Nanobody variants against Regulator of ribonuclease activity B

The target was Regulator of ribonuclease activity B, or possibly one domain of it. Its binding site was an acidic surface of strands, helices and loops, with hydrophobic side chains among the carboxylates.

Target sequence: MKDQIRLAQQDTSTIIEELLEDGSDPHALYIIEHHISSQHFDKLEKVAVEAYKLGYEATDPDEDIDDAGNVIIAFDIVTESLLNAELINAQIAEIIALTTQFGVTYDGWGTYFEDGNDNDFDEAELMETLH

Starting nanobody (VHH): QVQLVETGGGLVQAGGSLRLSCAASGSTYKLRAMGWFRQAPGKEREFVATIRLRGGITYYADSVKGRFTISRDNGKNMVYLQMHSLKPEDTAIYYCAATKGGIGPRESFYDYWGQGTQVTVSS

In silico complex, binder last:
């Protein structure tokens, strides 16, 4: 678990720096999405329930095919956060603790660029897709 | 491992329209966004458009806003670039790209790349 957390946190500062260099607003709140997956939906639900108690939300699940051809289920555990490495790395550690506890895969995290001049990213619309 | 294949490139007269397609296959469940970059002869590759696969949120380079539309199919494995009002300066190799991480205009955000499709706009 410690090695998994360290590996998952290693790129956070670089991703944030690149978003800020591209013009992302350093004072805005961003939707941070932690992607999880499993062949077993019941295990994913247990993670979502515990994450909800910690203040997160979950997106609707998707079904897809993994590299081996098996059906896999995935969704995001989401929160609003400043674009800050300490905060995002704390979220990573917290979510990996849950995914490890229930035996699901942590696939990584992402967010999206936001500048003050563009309506192409609609945070209100994105929040409406969360459950 | 994800594979991206572009189709729909070709020759078109200025003012014309063209639609590019990108098909994703493999472990696509990890993808957050797909987008398009282009590279004209003698120039660096530049961002064109990106779409977030969940929710369909889009972002465009200023040079193509109002002329190009990025969209996806319901299966999240196909992305389109509809190009209208094409200009000779739109001539380039167009690359499909996909990311598991950050969503934005920076080339380094994109983990997977197609081979490219040529678009040539004649005057």
């Amino acid at each position: 678990m410690k090695d998994q957390i360290r590996l998952a946190q290693q790129d956070t500062s670089t991703i944030i720096e690149e978003l800020l260099e591209d013009g992302s607003d350093p004072h805005a709140l961003y939707i941070i999405e932690h992607h999880i997956s499993s062949q077993h939906f019941d295990k994913l639900e247990k993670v979502a329930v515990e994450a909800y108690k910690l203040g997160y939300e979950a997106t609707d699940p998707d079904e897809d095919i993994d590299d081996a051809g098996n059906v896999i289920i995935a969704f995001d555990i989401v929160t609003e956060s400043l674009l800050n490495a300490e905060l995002i790395n704390a979220q990573i550690a917290e979510i990996i603790a849950l995914t490890t506890q229930f035996g699901v895969t942590y696939d990584g995290w992402g967010t999206y660029f936001e500048d003050g001049n563009d309506n192409d990213f609609d945070e209100a619309e994105l929040m409406e897709t969360l459950h | 491992q994800v594979q991206l294949v572009e189709t729909g490139g070709g020759l078109v007269q200025a003012g014309g329209s063209l639609r590019l397609s990108c098909a994703a296959s493999g472990s696509t469940y990890k993808l957050r966004a797909m987008g398009w970059f282009r590279q004209a002869p003698g120039k660096e590759r530049e961002f064109v458009a990106t779409i977030r696969l969940r929710g369909g949120i889009t972002y465009y380079a200023d040079s193509v806003k109002g002329r190009f539309t990025i969209s996806r199919d319901n299966g999240k494995n196909m992305v389109y670039l509809q190009m209208h009002s094409l200009k000779p300066e739109d001539t380039a190799i167009y690359y499909c790209a996909a990311t598991k991480g950050g969503i934005g205009p920076r080339e380094s955000f994109y983990d997977y790349w197609g081979q490219g499709t040529q678009v040539t706009v004649s005057s």

All structures and binding outcomes here were predicted by modelling the two proteins together, and none was measured. Residues are numbered sequentially along each chain, without an antibody numbering scheme. Every replacement was made in the nanobody, on the current lead, which at first was the starting design.

1. The CDR1 replacements Y29V and R32S scored below the starting design and were dropped. Y29 had rested against the target's S37, D64, D66 and I72, while R32 had formed salt bridges with its E33 and D76. The variant could not be placed reliably. Losing bulk and positive charge may have mattered, but the effects could not be separated.

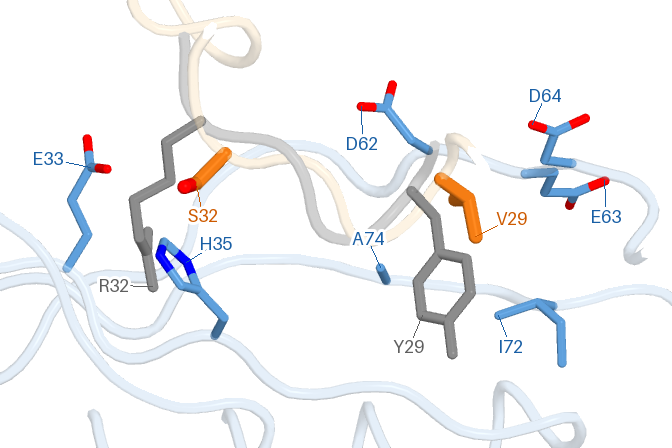
Y29V and R32S near target E33, H35, D64 and I72, with old side chains gray, new ones orange and target residues blue. Dashes in these pictures mark polar contacts in a single prediction; the text follows the consensus of the predictions, so the two can differ.

2. With R52H in CDR2 and S108H in CDR3, the variant scored about level with the current lead, which stayed. A hydrogen bond from H52 replaced the salt bridge to target E33, and H108 preserved the hydrogen bond to target E18. Elsewhere, binder I103 lost its backbone pairing with target T111 and F113.

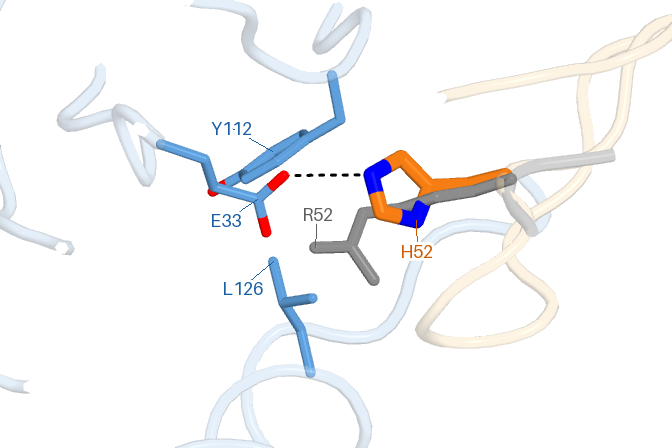
R52H with target E33, Y112 and L126.

3. S27H in CDR1 was expected to hurt binding and was not kept. The serine had hydrogen-bonded to target D67 through both backbone and side chain. A bulkier ring may have fitted that arrangement poorly, though the modelled complex was too uncertain to tell.

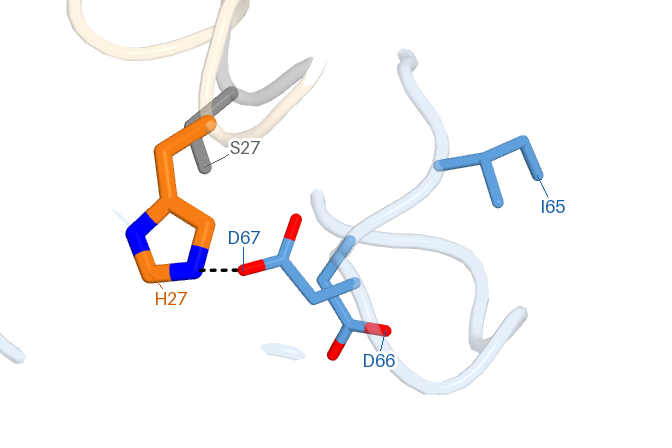
S27H beside target I65, D66 and D67.

4. R32H in CDR1, with R54H and G55H in CDR2, made little difference in silico, and the current lead remained. H32 gave up salt bridges to target E33 and D76 for hydrogen bonds to H35 and the T111 backbone. H54 held target D62 by a hydrogen bond instead of a salt bridge. Where glycine had made almost no contact, H55 reached target E33, T59 and L126. The new contacts may have offset the lost charge pairs.

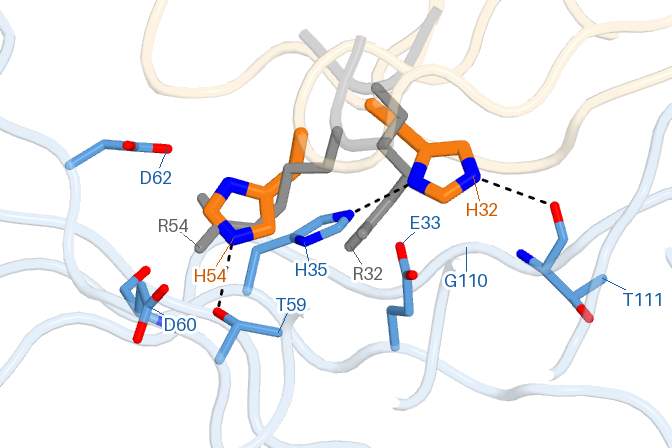
R32H and R54H among target E33, H35, D62 and T111.

5. Combining Y29F and K30R in CDR1 with I103F in CDR3 gave a variant that underperformed in silico and was discarded. Y29 had lain on the target's strands, K30 had only grazed its H35 and D107, and I103 had sat against its T111 and Y112. No dependable complex emerged, so no single replacement could be blamed.

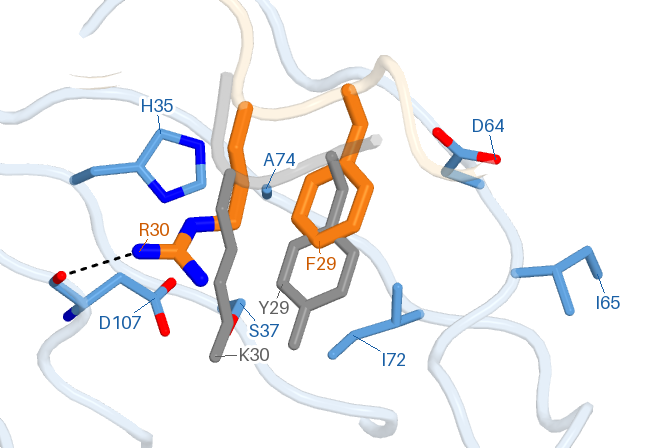
Y29F and K30R near target H35, D64, I72 and D107.

6. S27L in CDR1 and Y59H in CDR2 together scored much like the current lead and were not adopted. L27 leaned on target D67 without the serine's hydrogen bonds, and H59 retained target F113 but lost F121. The salt bridge from binder K76 to target D62 also disappeared. That leucine was tolerated argued against bulk alone explaining the S27H result.

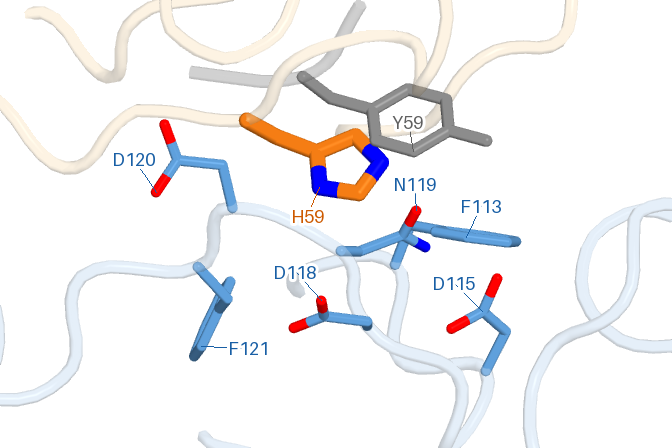
Y59H with target F113, D115 and F121.

7. Y59F in CDR2 was predicted to be roughly neutral, leaving the current lead in place. The tyrosine had lain against target F113 and F121, as phenylalanine could in principle. The variant's placement was uncertain, however, so this was weak evidence that the hydroxyl was dispensable.

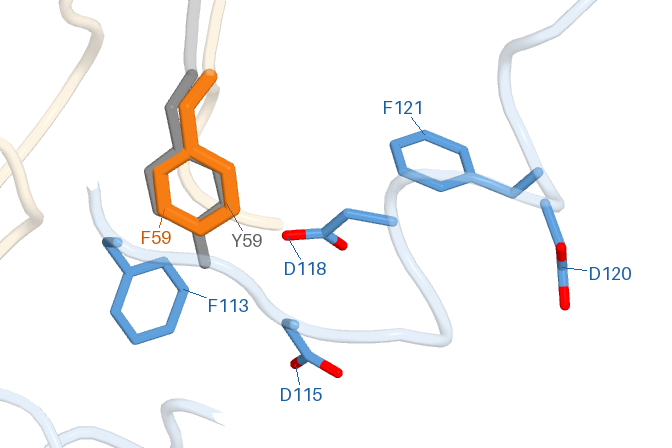
Y59F near target F113, D115 and F121.

8. R52H alone outperformed the starting design in silico and became the current lead. Its salt bridge to target E33 again became a hydrogen bond. A compact polar ring may have suited a carboxylate already paired with binder R32. Comparison with variant 2 suggested that S108H had cancelled the gain there.

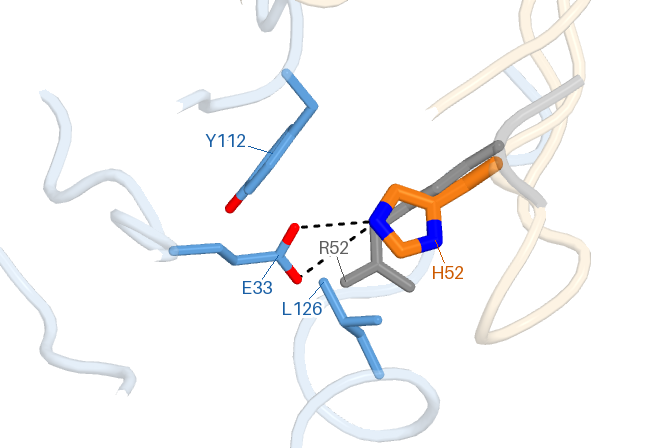
The single replacement R52H beside target E33, Y112 and L126.

9. Y29R in CDR1 with S108T in CDR3 scored far below the current lead and was rejected. Y29 had covered target D64, D66 and I72, and S108 had hydrogen-bonded to target E18. No trustworthy binding mode was found. Arginine may have been a poor substitute for a ring despite the nearby acids, but S108T could also have contributed.

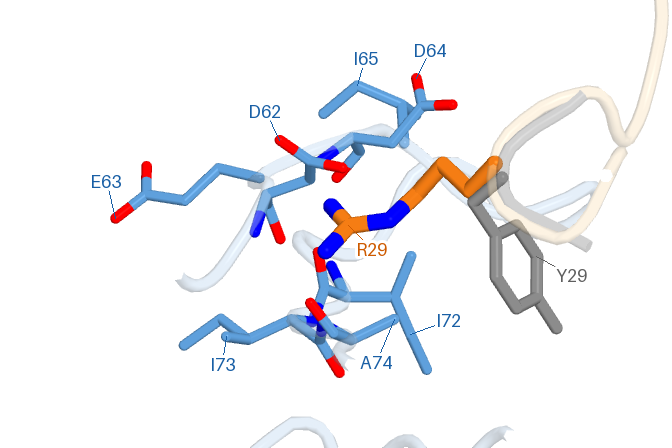
Y29R, laid onto the earlier design's pose, near target D62, D64 and I72.

10. S27D in CDR1 and I103F in CDR3 were together expected to hurt binding badly, and neither was retained. S27 had hydrogen-bonded to target D67, and I103 had paired with the backbone of target T111 and F113. Repulsion between D27 and that aspartate was a plausible cause, unconfirmed because the variant had no reliable placement.

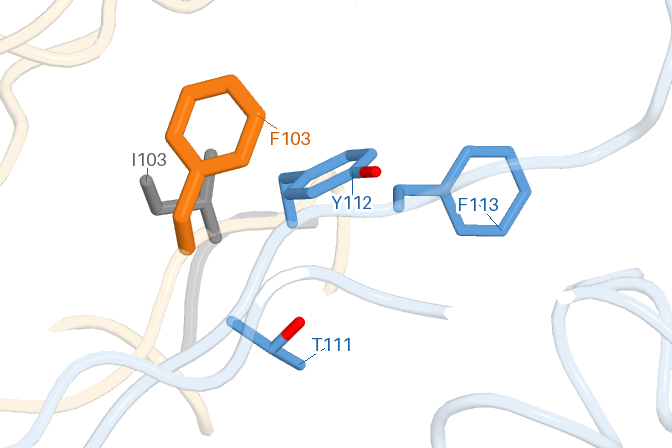
I103F, laid onto the earlier design's pose, beside target T111, Y112 and F113.

11. A variant carrying T58H in CDR2 with I103F and F109H in CDR3 scored above the current lead and replaced it. H58 hydrogen-bonded to target D120, where threonine had made no lasting contact. F103 left the backbone pairing and settled against target I15, W109 and G110. H109 exchanged phenylalanine's packing on target E18 and L19 for a hydrogen bond to E18, which binder S108 released. Credit could not be divided, but I103F was evidently acceptable in this combination.

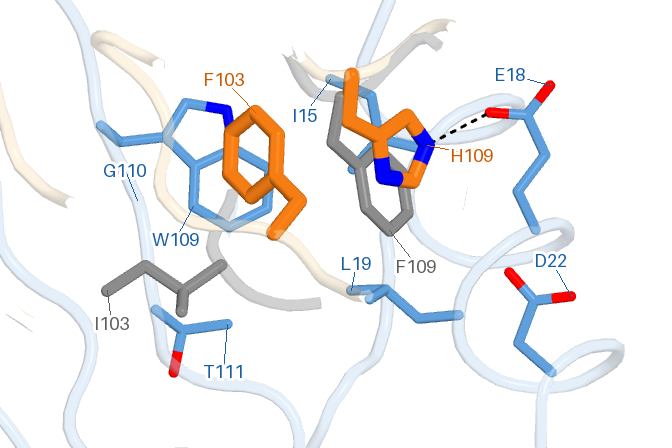
I103F and F109H with target I15, E18, L19, W109 and G110.

12. Y29F in CDR1 plus G102V in CDR3 far outperformed the current lead in silico, and both were carried forward. F29 kept the backbone hydrogen bonds to target H35 and D64 and extended its packing to H35 and S37. The glycine had only brushed the target, whereas V102 nestled against its I15, L19, W109, G110 and T111. Binder F103 regained its backbone bond to target T111. Covering the hydrophobic patch while restoring that pairing was a plausible explanation, although neither replacement was tested alone.

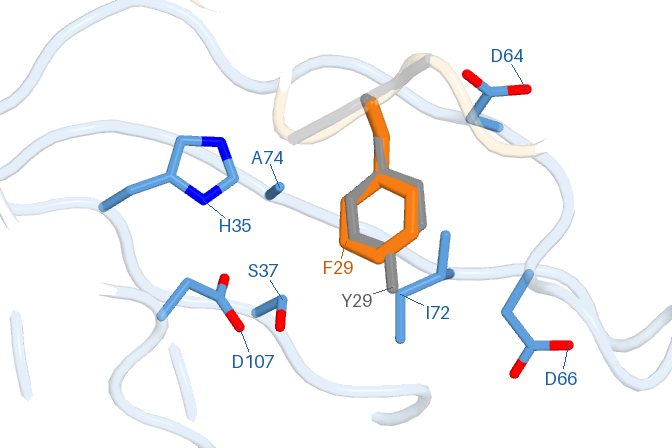
Y29F among target H35, S37, D64, D66 and I72.

13. R32K in CDR1 with R106N in CDR3 underperformed severely in silico, so the current lead stood. R32 had formed salt bridges with target E33 and D76, and R106 with target E18, E21 and D22. The new complex was too uncertain to read. Lysine kept the charge while asparagine lost charge and reach, making R106N a reasonable but unproven suspect.

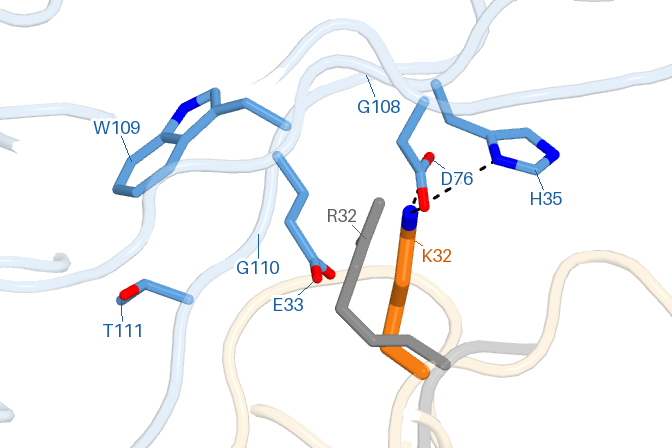
R32K near target E33, D76 and G110.

14. I57L in CDR2 scored about even with the current lead and was not taken up. Isoleucine had touched target Y112 and F121, while leucine retained only Y112. Binder R54 gained a salt bridge to target D62. A similar hydrophobic side chain seemed to serve about as well.

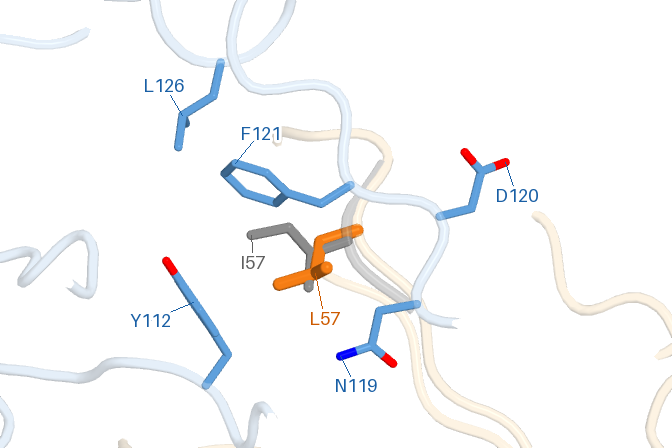
I57L beside target Y112, F121 and L126.

15. I57D in CDR2 was expected to hurt binding and was set aside. The aspartate lost the contacts with target Y112 and F121 and found no stable partner. Taken with I57L, this suggested that the aromatic patch favored a nonpolar neighbor over another negative charge.

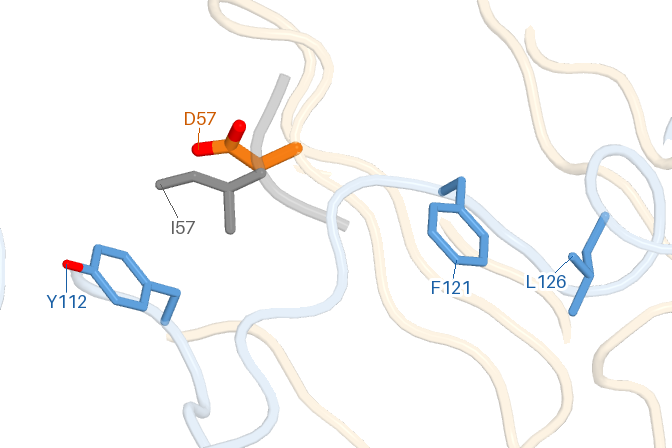
I57D with target Y112, F121 and L126.

16. F29I in CDR1 and H58R in CDR2 left the prediction about unchanged, and the current lead was kept. I29 held the backbone bond to target H35, lost the one to D64, and shifted its packing toward D62, E63, I73 and A74. Position 58 made only glancing contact before and after. An aromatic ring therefore did not appear essential at binder position 29.

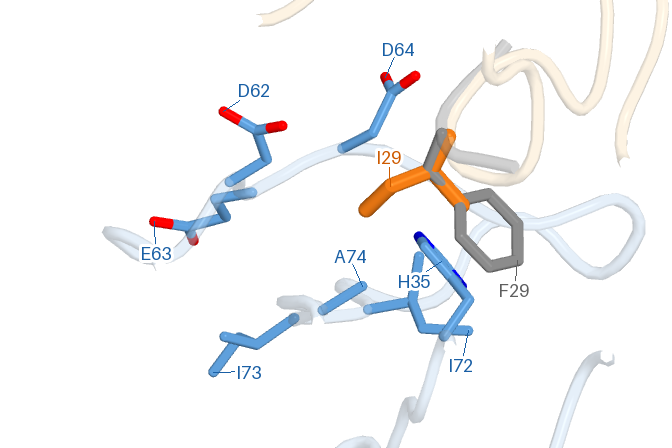
F29I among target H35, D62, D64, I72 and A74.

The best design overall was variant 12, carrying Y29F, R52H, T58H, G102V, I103F and F109H. It scored far above the starting design, with a confidently predicted interface.

Final sequence: QVQLVETGGGLVQAGGSLRLSCAASGSTFKLRAMGWFRQAPGKEREFVATIHLRGGIHYYADSVKGRFTISRDNGKNMVYLQMHSLKPEDTAIYYCAATKGVFGPRESHYDYWGQGTQVTVSS

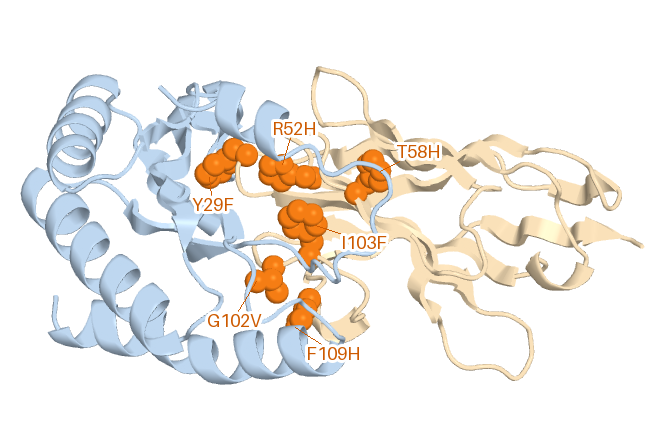
The final complex, with the target pale blue, the binder pale orange and side chains that differ from the start as orange spheres.

The predictions favored a binder that covered the target's hydrophobic patches and met the surrounding acids with positive or hydrogen-bonding groups. In CDR1, a sizeable hydrophobic residue at 29 lay on target I72 and bonded through its backbone to H35. Binder S27 and T28 hydrogen-bonded to target D67 and D64, and R32 paired with E33 and D76. In CDR2, histidine at 52 was preferred to arginine, the only gain traced to a single replacement, and position 57 favored an aliphatic side chain against the target's aromatic loop residues.

In CDR3, the favored arrangement put V102 on target I15, L19 and W109, and paired the F103 backbone with target T111 and F113. Binder R106 met the target's helical acids E18, E21 and D22, while H109 hydrogen-bonded to E18.

The predictions disfavored aspartate at binder position 57 and histidine at 27. More tentatively, since these came in combinations, they argued against aspartate at 27, valine or arginine at 29, histidine at 108, and giving up R32 and R106 together. Y29F and I103F each appeared in both losing and winning variants, so a failed combination did not rule out its parts.